Scientist: Our target is a thioredoxin domain-containing protein, or possibly one domain of it, and the binder is a 77-residue minibinder.

Target: MRTLLLILAMMAVSACADSSSDALVATKAPTPEQIRDFLERPFTDQDGQPLRLTDLAGQAVLLSYVYTSCPIQTMCPLTTKKMAQIQADLPEDLKGRVALVSITLDPERDPPEALKGYGEFYGADFASWSFLTAGEDAIRASASCCNVTFSLEDNGMIGHNMNLVILSPDGQIAHEYPGIDWKVPSVIATLRKLLSASPRQS

Starting binder: QIFFDDDFFDFLDEDFDQDYLKYKVKKFKKFGTKEEMKEWMKDFMKYYKEYFGDEYKEFFRDFLKKNDDDLYDIFRF

Folding the sequences together gives this model.
Amino acid sequence: MRTLLLILAMMAVSACADSSSDALVATKAPTPEQIRDFLERPFTDQDGQPLRLTDLAGQAVLLSYVYTSCPIQTMCPLTTKKMAQIQADLPEDLKGRVALVSITLDPERDPPEALKGYGEFYGADFASWSFLTAGEDAIRASASCCNVTFSLEDNGMIGHNMNLVILSPDGQIAHEYPGIDWKVPSVIATLRKLLSASPRQS
Amino acid sequence: QIFFDDDFFDFLDEDFDQDYLKYKVKKFKKFGTKEEMKEWMKDFMKYYKEYFGDEYKEFFRDFLKKNDDDLYDIFRF
Repeated sequence: MRTLLLILAMMAVSACADSSSDALVATKAPTPEQIRDFLERPFTDQDGQPLRLTDLAGQAVLLSYVYTSCPIQTMCPLTTKKMAQIQADLPEDLKGRVALVSITLDPERDPPEALKGYGEFYGADFASWSFLTAGEDAIRASASCCNVTFSLEDNGMIGHNMNLVILSPDGQIAHEYPGIDWKVPSVIATLRKLLSASPRQS
Repeated sequence: QIFFDDDFFDFLDEDFDQDYLKYKVKKFKKFGTKEEMKEWMKDFMKYYKEYFGDEYKEFFRDFLKKNDDDLYDIFRF
């Protein structure tokens, strides 16, 4: 059963990679103004409270885009499950220095309370993990800054590329992990390296 | 034969899938429509069949019978 699961997951990753190729062709590196507008953009969190990424300044931010109605276990659910594992596995010296952020691609179906239930299912600690929504135009602009594009498909799914992003403590895009092949220990190692070599300390 | 690493392996199990289905049924009852839940469940079962083969029917029949009589009657295993 697990061996068959891995085979199907590899095939699903291949299909997702095709969508990722389209997104990469469609987007360029964001300008400093686009990054600033993204960081200052007001989102609404899972508790209905406003949050801007500038509120997380001084922390590294681990960021992904999801929607709670995704039926494919090896895409959004796996991403969120792996992010929950990162949060649980953070070494003590990194706690308080890393924030997690999940932004919905589906604001119509993912109001704050639905995002809260989603985070609760994955065991999120909301003190350091925020689940964000906004208007569709705001979400699309923010996703573009992170090289994520999306569209509603005929089957009710949202077709999108997968991209896990790390923002540095000063709000720059420091790392990207396209797809789902990234590994929990490797992301934690990158966060440690980033926080040890922050632009202010180098 | 080479597989994905242990992190990927650990995320894929039947106990997680049952808890996930319970969560999804609750989510759609609270934030969705019956039709949205039926369409989501069809897509999820199609993925599960491709993933686990023909034993998917027993899994979903047993889950739905315990947790949602209306969906059980609709899908009829």

Where is the site?

Colleague: It spans the target's loop from T68 to T74, helices carrying L78 and F121, and a loop around K183. The structures and outcomes I describe are computed rather than measured, so real binding may differ.

Scientist: The starting binder is our running best. Tell me plainly whether Y23F+W40F helps or harms.

Colleague: It harms predicted binding badly. The binder's Y23 rests against target Y118 and F121, while its W40 hydrogen-bonds to the backbone of target S69. Phenylalanine cannot make that bond, but the design has no reliable pose, and neither replacement can be blamed alone.

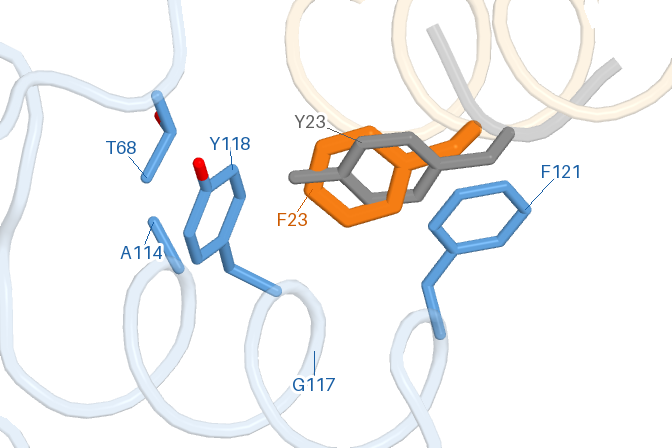
Y23F is shown near target Y118 and F121, with the old side chain gray, the new one orange and target residues blue. Each close-up shows one of several predicted models, with close polar atoms joined by dashes; the text follows the consensus of the predictions, so the two can differ.

Scientist: Could Y23L+E50K cost the binder some of its grip?

Colleague: Yes, the modelled grip loosens. Leucine removes the ring that meets target Y118 and F121, and E50K reverses a charge with no lasting target contact. The lost ring is a plausible cause, though the new placement is uncertain.

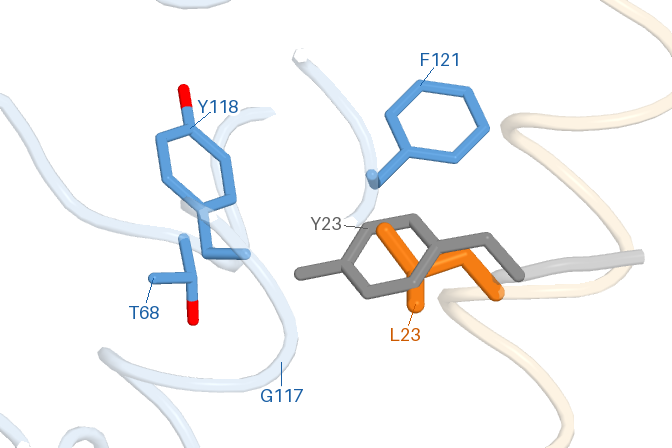
Y23L is shown with target Y118 and F121.

Scientist: How does binding shift, if at all, with Y51L+L64F?

Colleague: It is predicted to shift sharply downward. The binder's Y51 only grazes target T74, and its L64 has no steady partner on the target. No dependable pose emerges, and these contacts don't explain the drop.

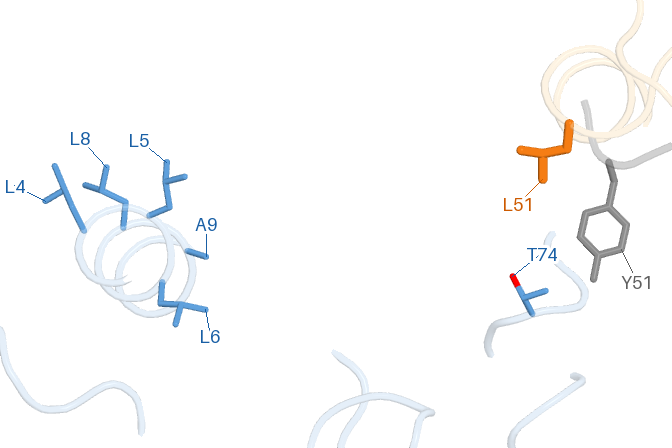
Y51L appears with target residues including L8, A9 and T74.

Scientist: Should we consider D7M+Y47A a downgrade from the running best?

Colleague: No, the prediction is essentially a lateral move, so it isn't kept. Binder position 7 trades a faint touch on target K183 for one on V184. Alanine at 47 still meets target I72, suggesting that this contact doesn't need a large ring.

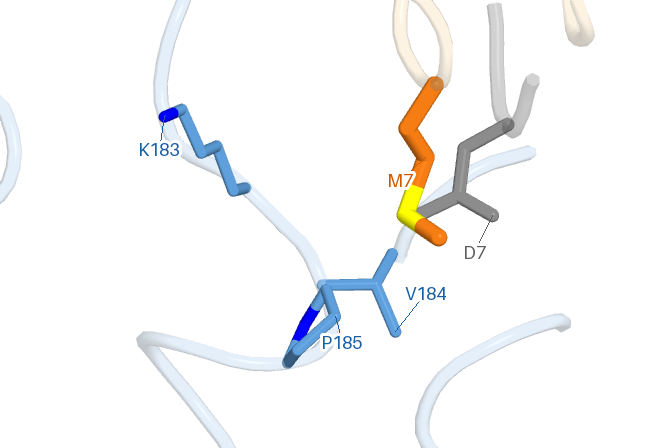
D7M is shown beside target K183, V184 and P185.

Scientist: Does W40F+F44I weaken the interaction?

Colleague: Yes, it weakens the computed interaction. Both original rings lie against target P71, and aromatic faces generally suit proline. The replacements shrink that surface and remove the hydrogen-bond donor for target S69. Either loss could matter, but the new contacts are unresolved.

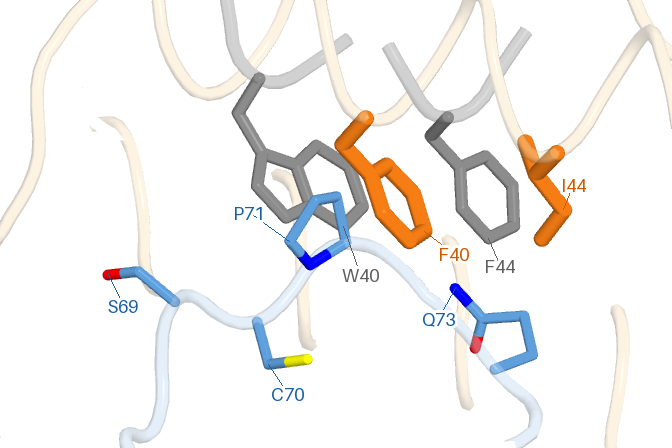
W40F+F44I is shown with target S69, P71 and Q73.

Scientist: Does F8L+K30M help or harm?

Colleague: Neither, really, in the prediction, and the starting binder stays. Binder F8 contacts target T74 and L78, whereas leucine just brushes L78. Methionine at 30 gives up the salt bridge to target E113. Both original side chains therefore seem dispensable here.

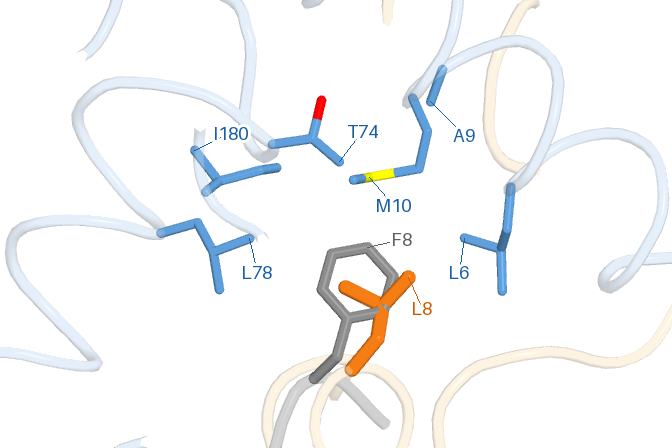
F8L appears with target T74, L78 and I180.

Scientist: Could F11E+Y23F loosen the grip?

Colleague: Yes, the expected grip is far looser, with no trustworthy pose. Binder F11 lies against target L78, K81, K82 and Q85. Glutamate might seem to suit the lysines, but their long hydrocarbon stems may prefer a ring. However, Y23F removes a hydroxyl and also appears in an earlier poor design, so it could be responsible.

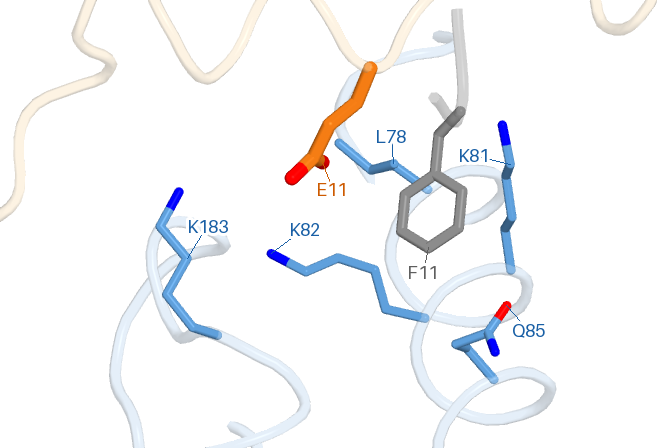
F11E is shown among target L78, K81, K82 and Q85.

Scientist: Can you tell me how binding shifts with F11M+F31Q?

Colleague: Steeply downward, as modelled. Flexible methionine replaces the ring beside target L78, and polar glutamine replaces the one against target E113 and A114. Losing flat, nonpolar surfaces at separate patches may be why the binder finds no convincing position.

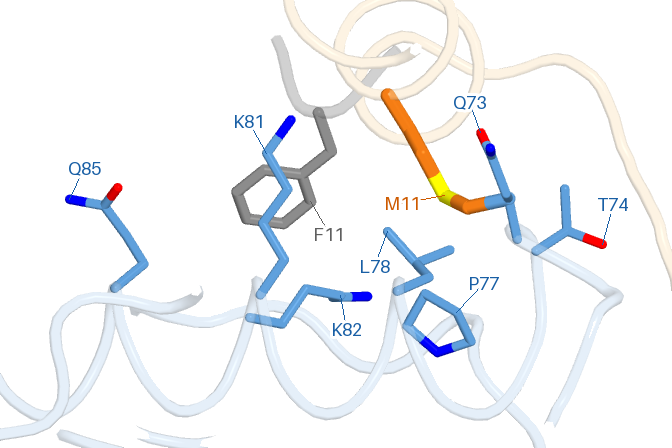
F11M appears with target L78, K81, K82 and Q85.

Scientist: Is D7T+F16A a downgrade?

Colleague: Yes, a predicted downgrade, and its pose is uncertain. Binder D7 hardly reaches target K183, while binder F16 nestles against target K81, F121 and Y122. I suspect the cut from ring to methyl group, although this design doesn't isolate it.

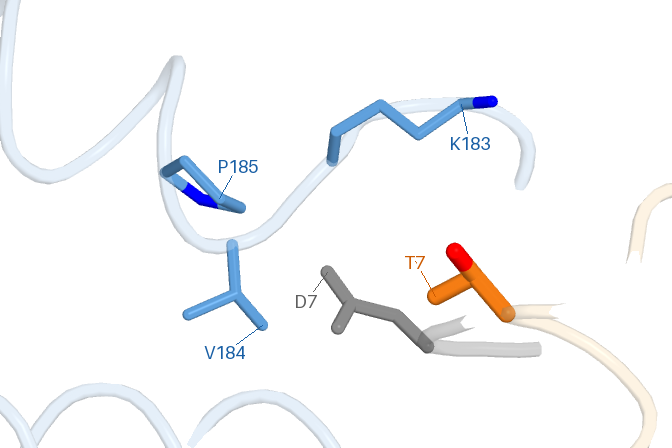
D7T is shown near target K183, V184 and P185.

Scientist: Does F44M+E50M weaken the interaction?

Colleague: Yes, it is expected to. Binder F44 sits against target P71 and Q73, whereas binder E50 has no stable target contact. Methionine may fit that loop less well than a ring does, but its placement is too uncertain to tell.

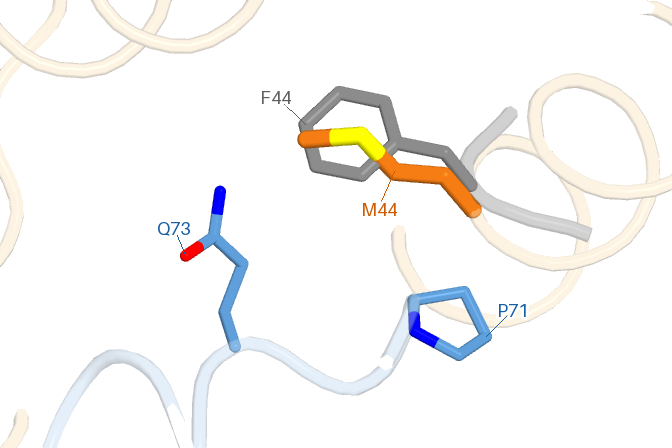
F44M appears beside target P71 and Q73.

Scientist: Plainly, does L12I+K24Y help or harm?

Colleague: It harms modelled binding. Binder K24 hydrogen-bonds to the backbone of target T68, while tyrosine only leans on that residue. Position 12 moves its glancing contact from target K81 to Q73. Elsewhere, binder Y48 gains a hydrogen bond to Q73, and binder F16 loses target Y122. The losses apparently outweigh the gain.

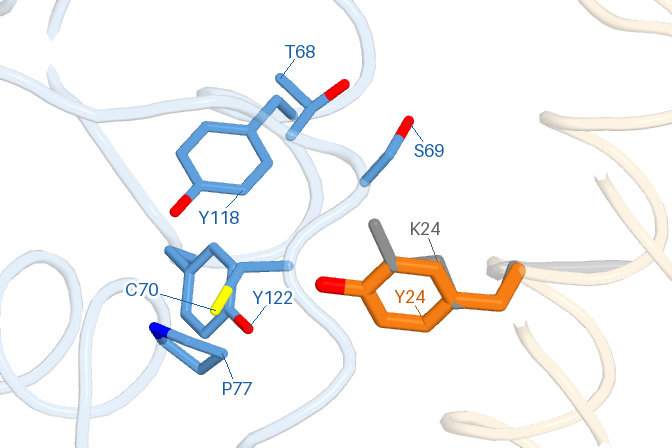
K24Y is shown with target T68, S69 and Y122.

Scientist: Could I2V+K24Q cost some grip?

Colleague: No, the predicted grip tightens greatly, and this becomes the running best. Glutamine keeps the hydrogen bond to target T68's backbone with a shorter, neutral side chain. Binder L12 now settles against target Q73 and L78, and binder F16 reaches target P77. Glutamine may allow a closer fit, but I2V could contribute, even though position 2 has no steady target contact before or after.

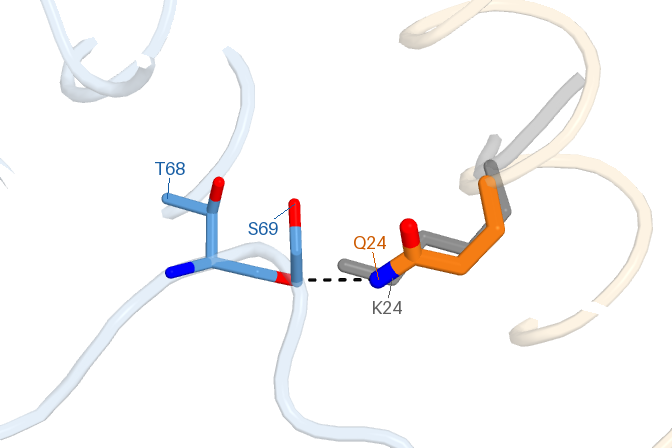
K24Q appears beside target T68 and S69.

Scientist: With both carried forward, how does binding shift on adding D19V+Y20L?

Colleague: Far downward, by prediction. Valine at 19 still meets target F121. Leucine at 20 keeps target P77 and F121 but loses tyrosine's contact with Q73 and hydrogen bond to the C70 backbone. The binder's recent L12 and F16 gains vanish, although its F4 and Y23 pick up target I180 and G117, respectively. Tyrosine's reach may help seat the binder.

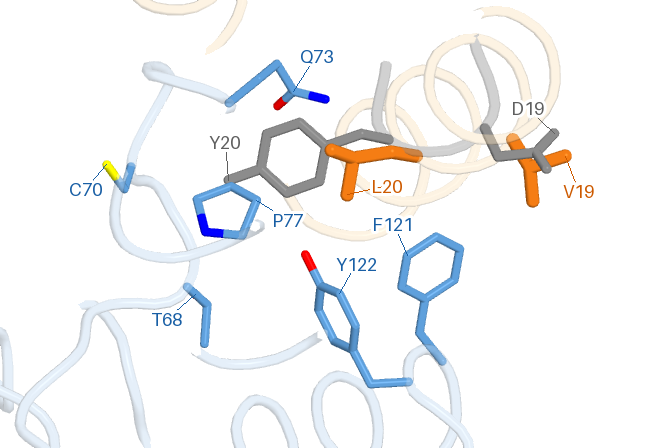
D19V+Y20L is shown with target C70, Q73, P77 and F121.

Scientist: Would F16W+Y20D count as a downgrade?

Colleague: Yes, a large computed downgrade. Bulkier tryptophan leaves target P77, K81, F121 and Y122 for Q73. Aspartate hydrogen-bonds to target Q73 but loses C70 and P77, again suggesting too short a reach. Binder L12 also loses its contacts, and binder F11 its backbone hydrogen bond to K81.

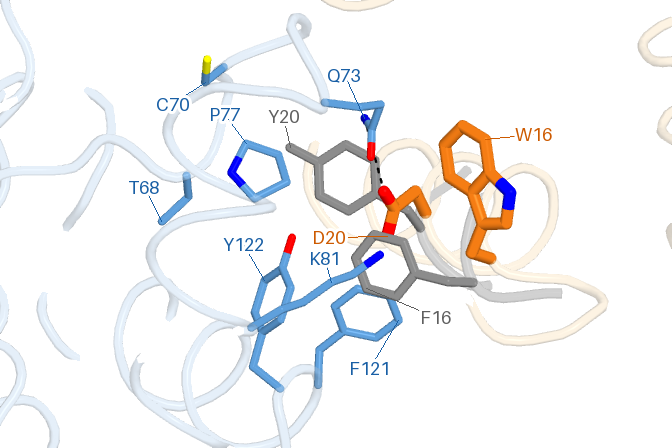
F16W+Y20D appears with target Q73, P77, F121 and Y122.

Scientist: Does D17L+E39D weaken the interaction?

Colleague: No, the modelled interaction tightens, and both replacements join the running best. Leucine gives up aspartate's hydrogen bond to target Q73 and only skims it, while binder F44 gains a backbone hydrogen bond to Q73. That exchange may help, although the binder's F11 loses its bond to target K81, its F16 loses P77, and its Y20 loses Q73. Position 39 has no steady target contact either way, but its contribution can't be separated.

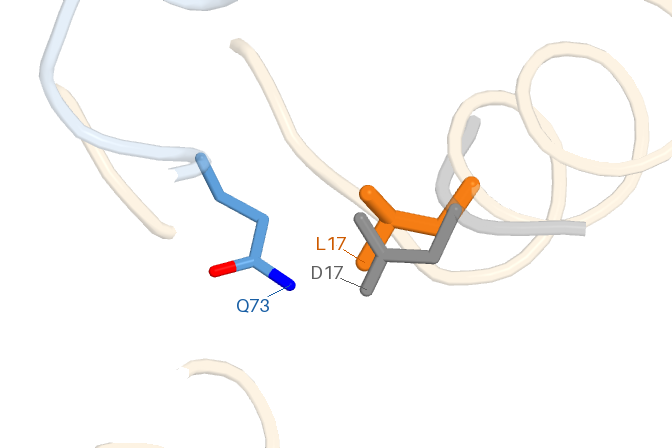
D17L is shown beside target Q73.

Scientist: On that background, does D5S+F8E help or harm?

Colleague: Neither, really, as predicted, so the running best stands. Serine removes a negative charge near target D181, but glutamate brings another close. Position 8 swaps target T74 for L78 and forms salt bridges with K82 and K183. Among other shifts, binder D7 loses its bridge to K82 and binder Y51 its hydrogen bond to T74. Gains and losses seem to cancel.

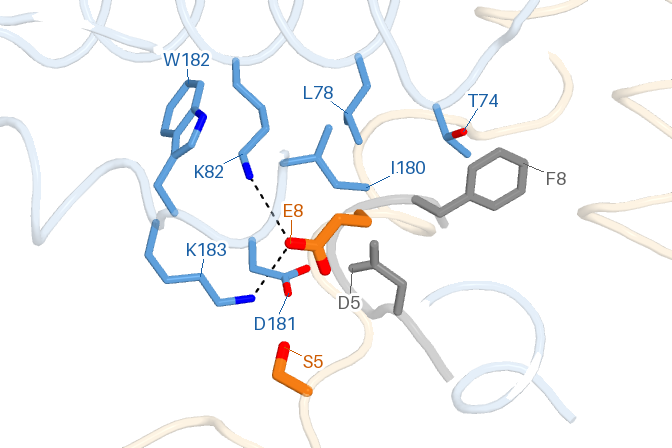
D5S+F8E appears with target K82, D181 and K183.

Scientist: Could F16I+F31K cost the binder some grip?

Colleague: Yes, the expected grip loosens greatly, and the binder shifts position. Isoleucine loses phenylalanine's hold on target K81, F121 and Y122. Lysine replaces ring contacts at target E113 and A114 with a salt bridge to E113, apparently too little compensation.

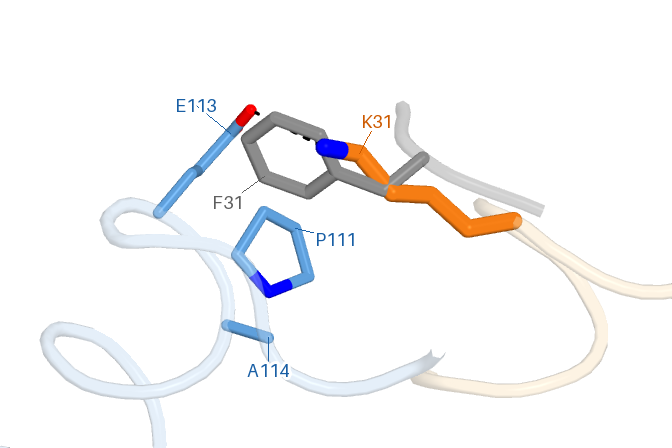
F31K is shown with target P111, E113 and A114.

Scientist: Which design is best overall?

Colleague: The one carrying I2V+D17L+K24Q+E39D. It is predicted to bind far better than the start, with a confidently modelled interface.

Final binder: QVFFDDDFFDFLDEDFLQDYLKYQVKKFKKFGTKEEMKDWMKDFMKYYKEYFGDEYKEFFRDFLKKNDDDLYDIFRF

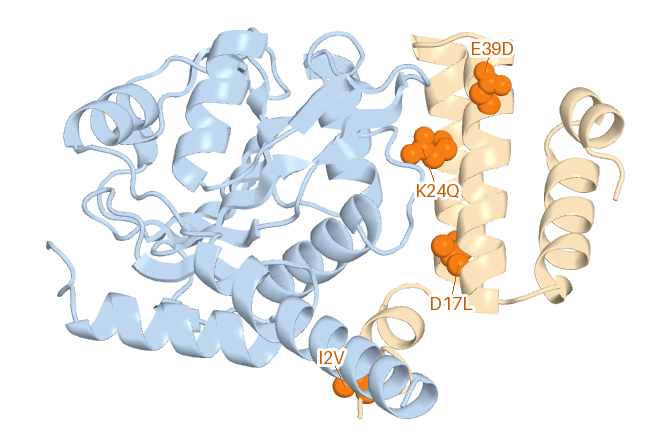
The final complex shows the target pale blue, the binder pale orange and side chains differing from the start as orange spheres.

Scientist: What does this target want from a binder?

Colleague: The predictions favor a broad aromatic face: binder F11, F16, Y20, Y23 and F31 against the target's helices, and binder W40 and F44 around target P71. They also favor glutamine at binder position 24, bonding to target T68's backbone, and leucines at binder positions 12 and 17 near target Q73. Binder positions 5, 7, 8, 30 and 47 appear more tolerant.

Because the replacements come in pairs, these individual preferences remain inferences. Still, the predictions argue against shrinking the central rings, enlarging F16, giving up hydrogen bonds to the backbone of target T68 and S69, or counting on extra salt bridges to replace a close fit.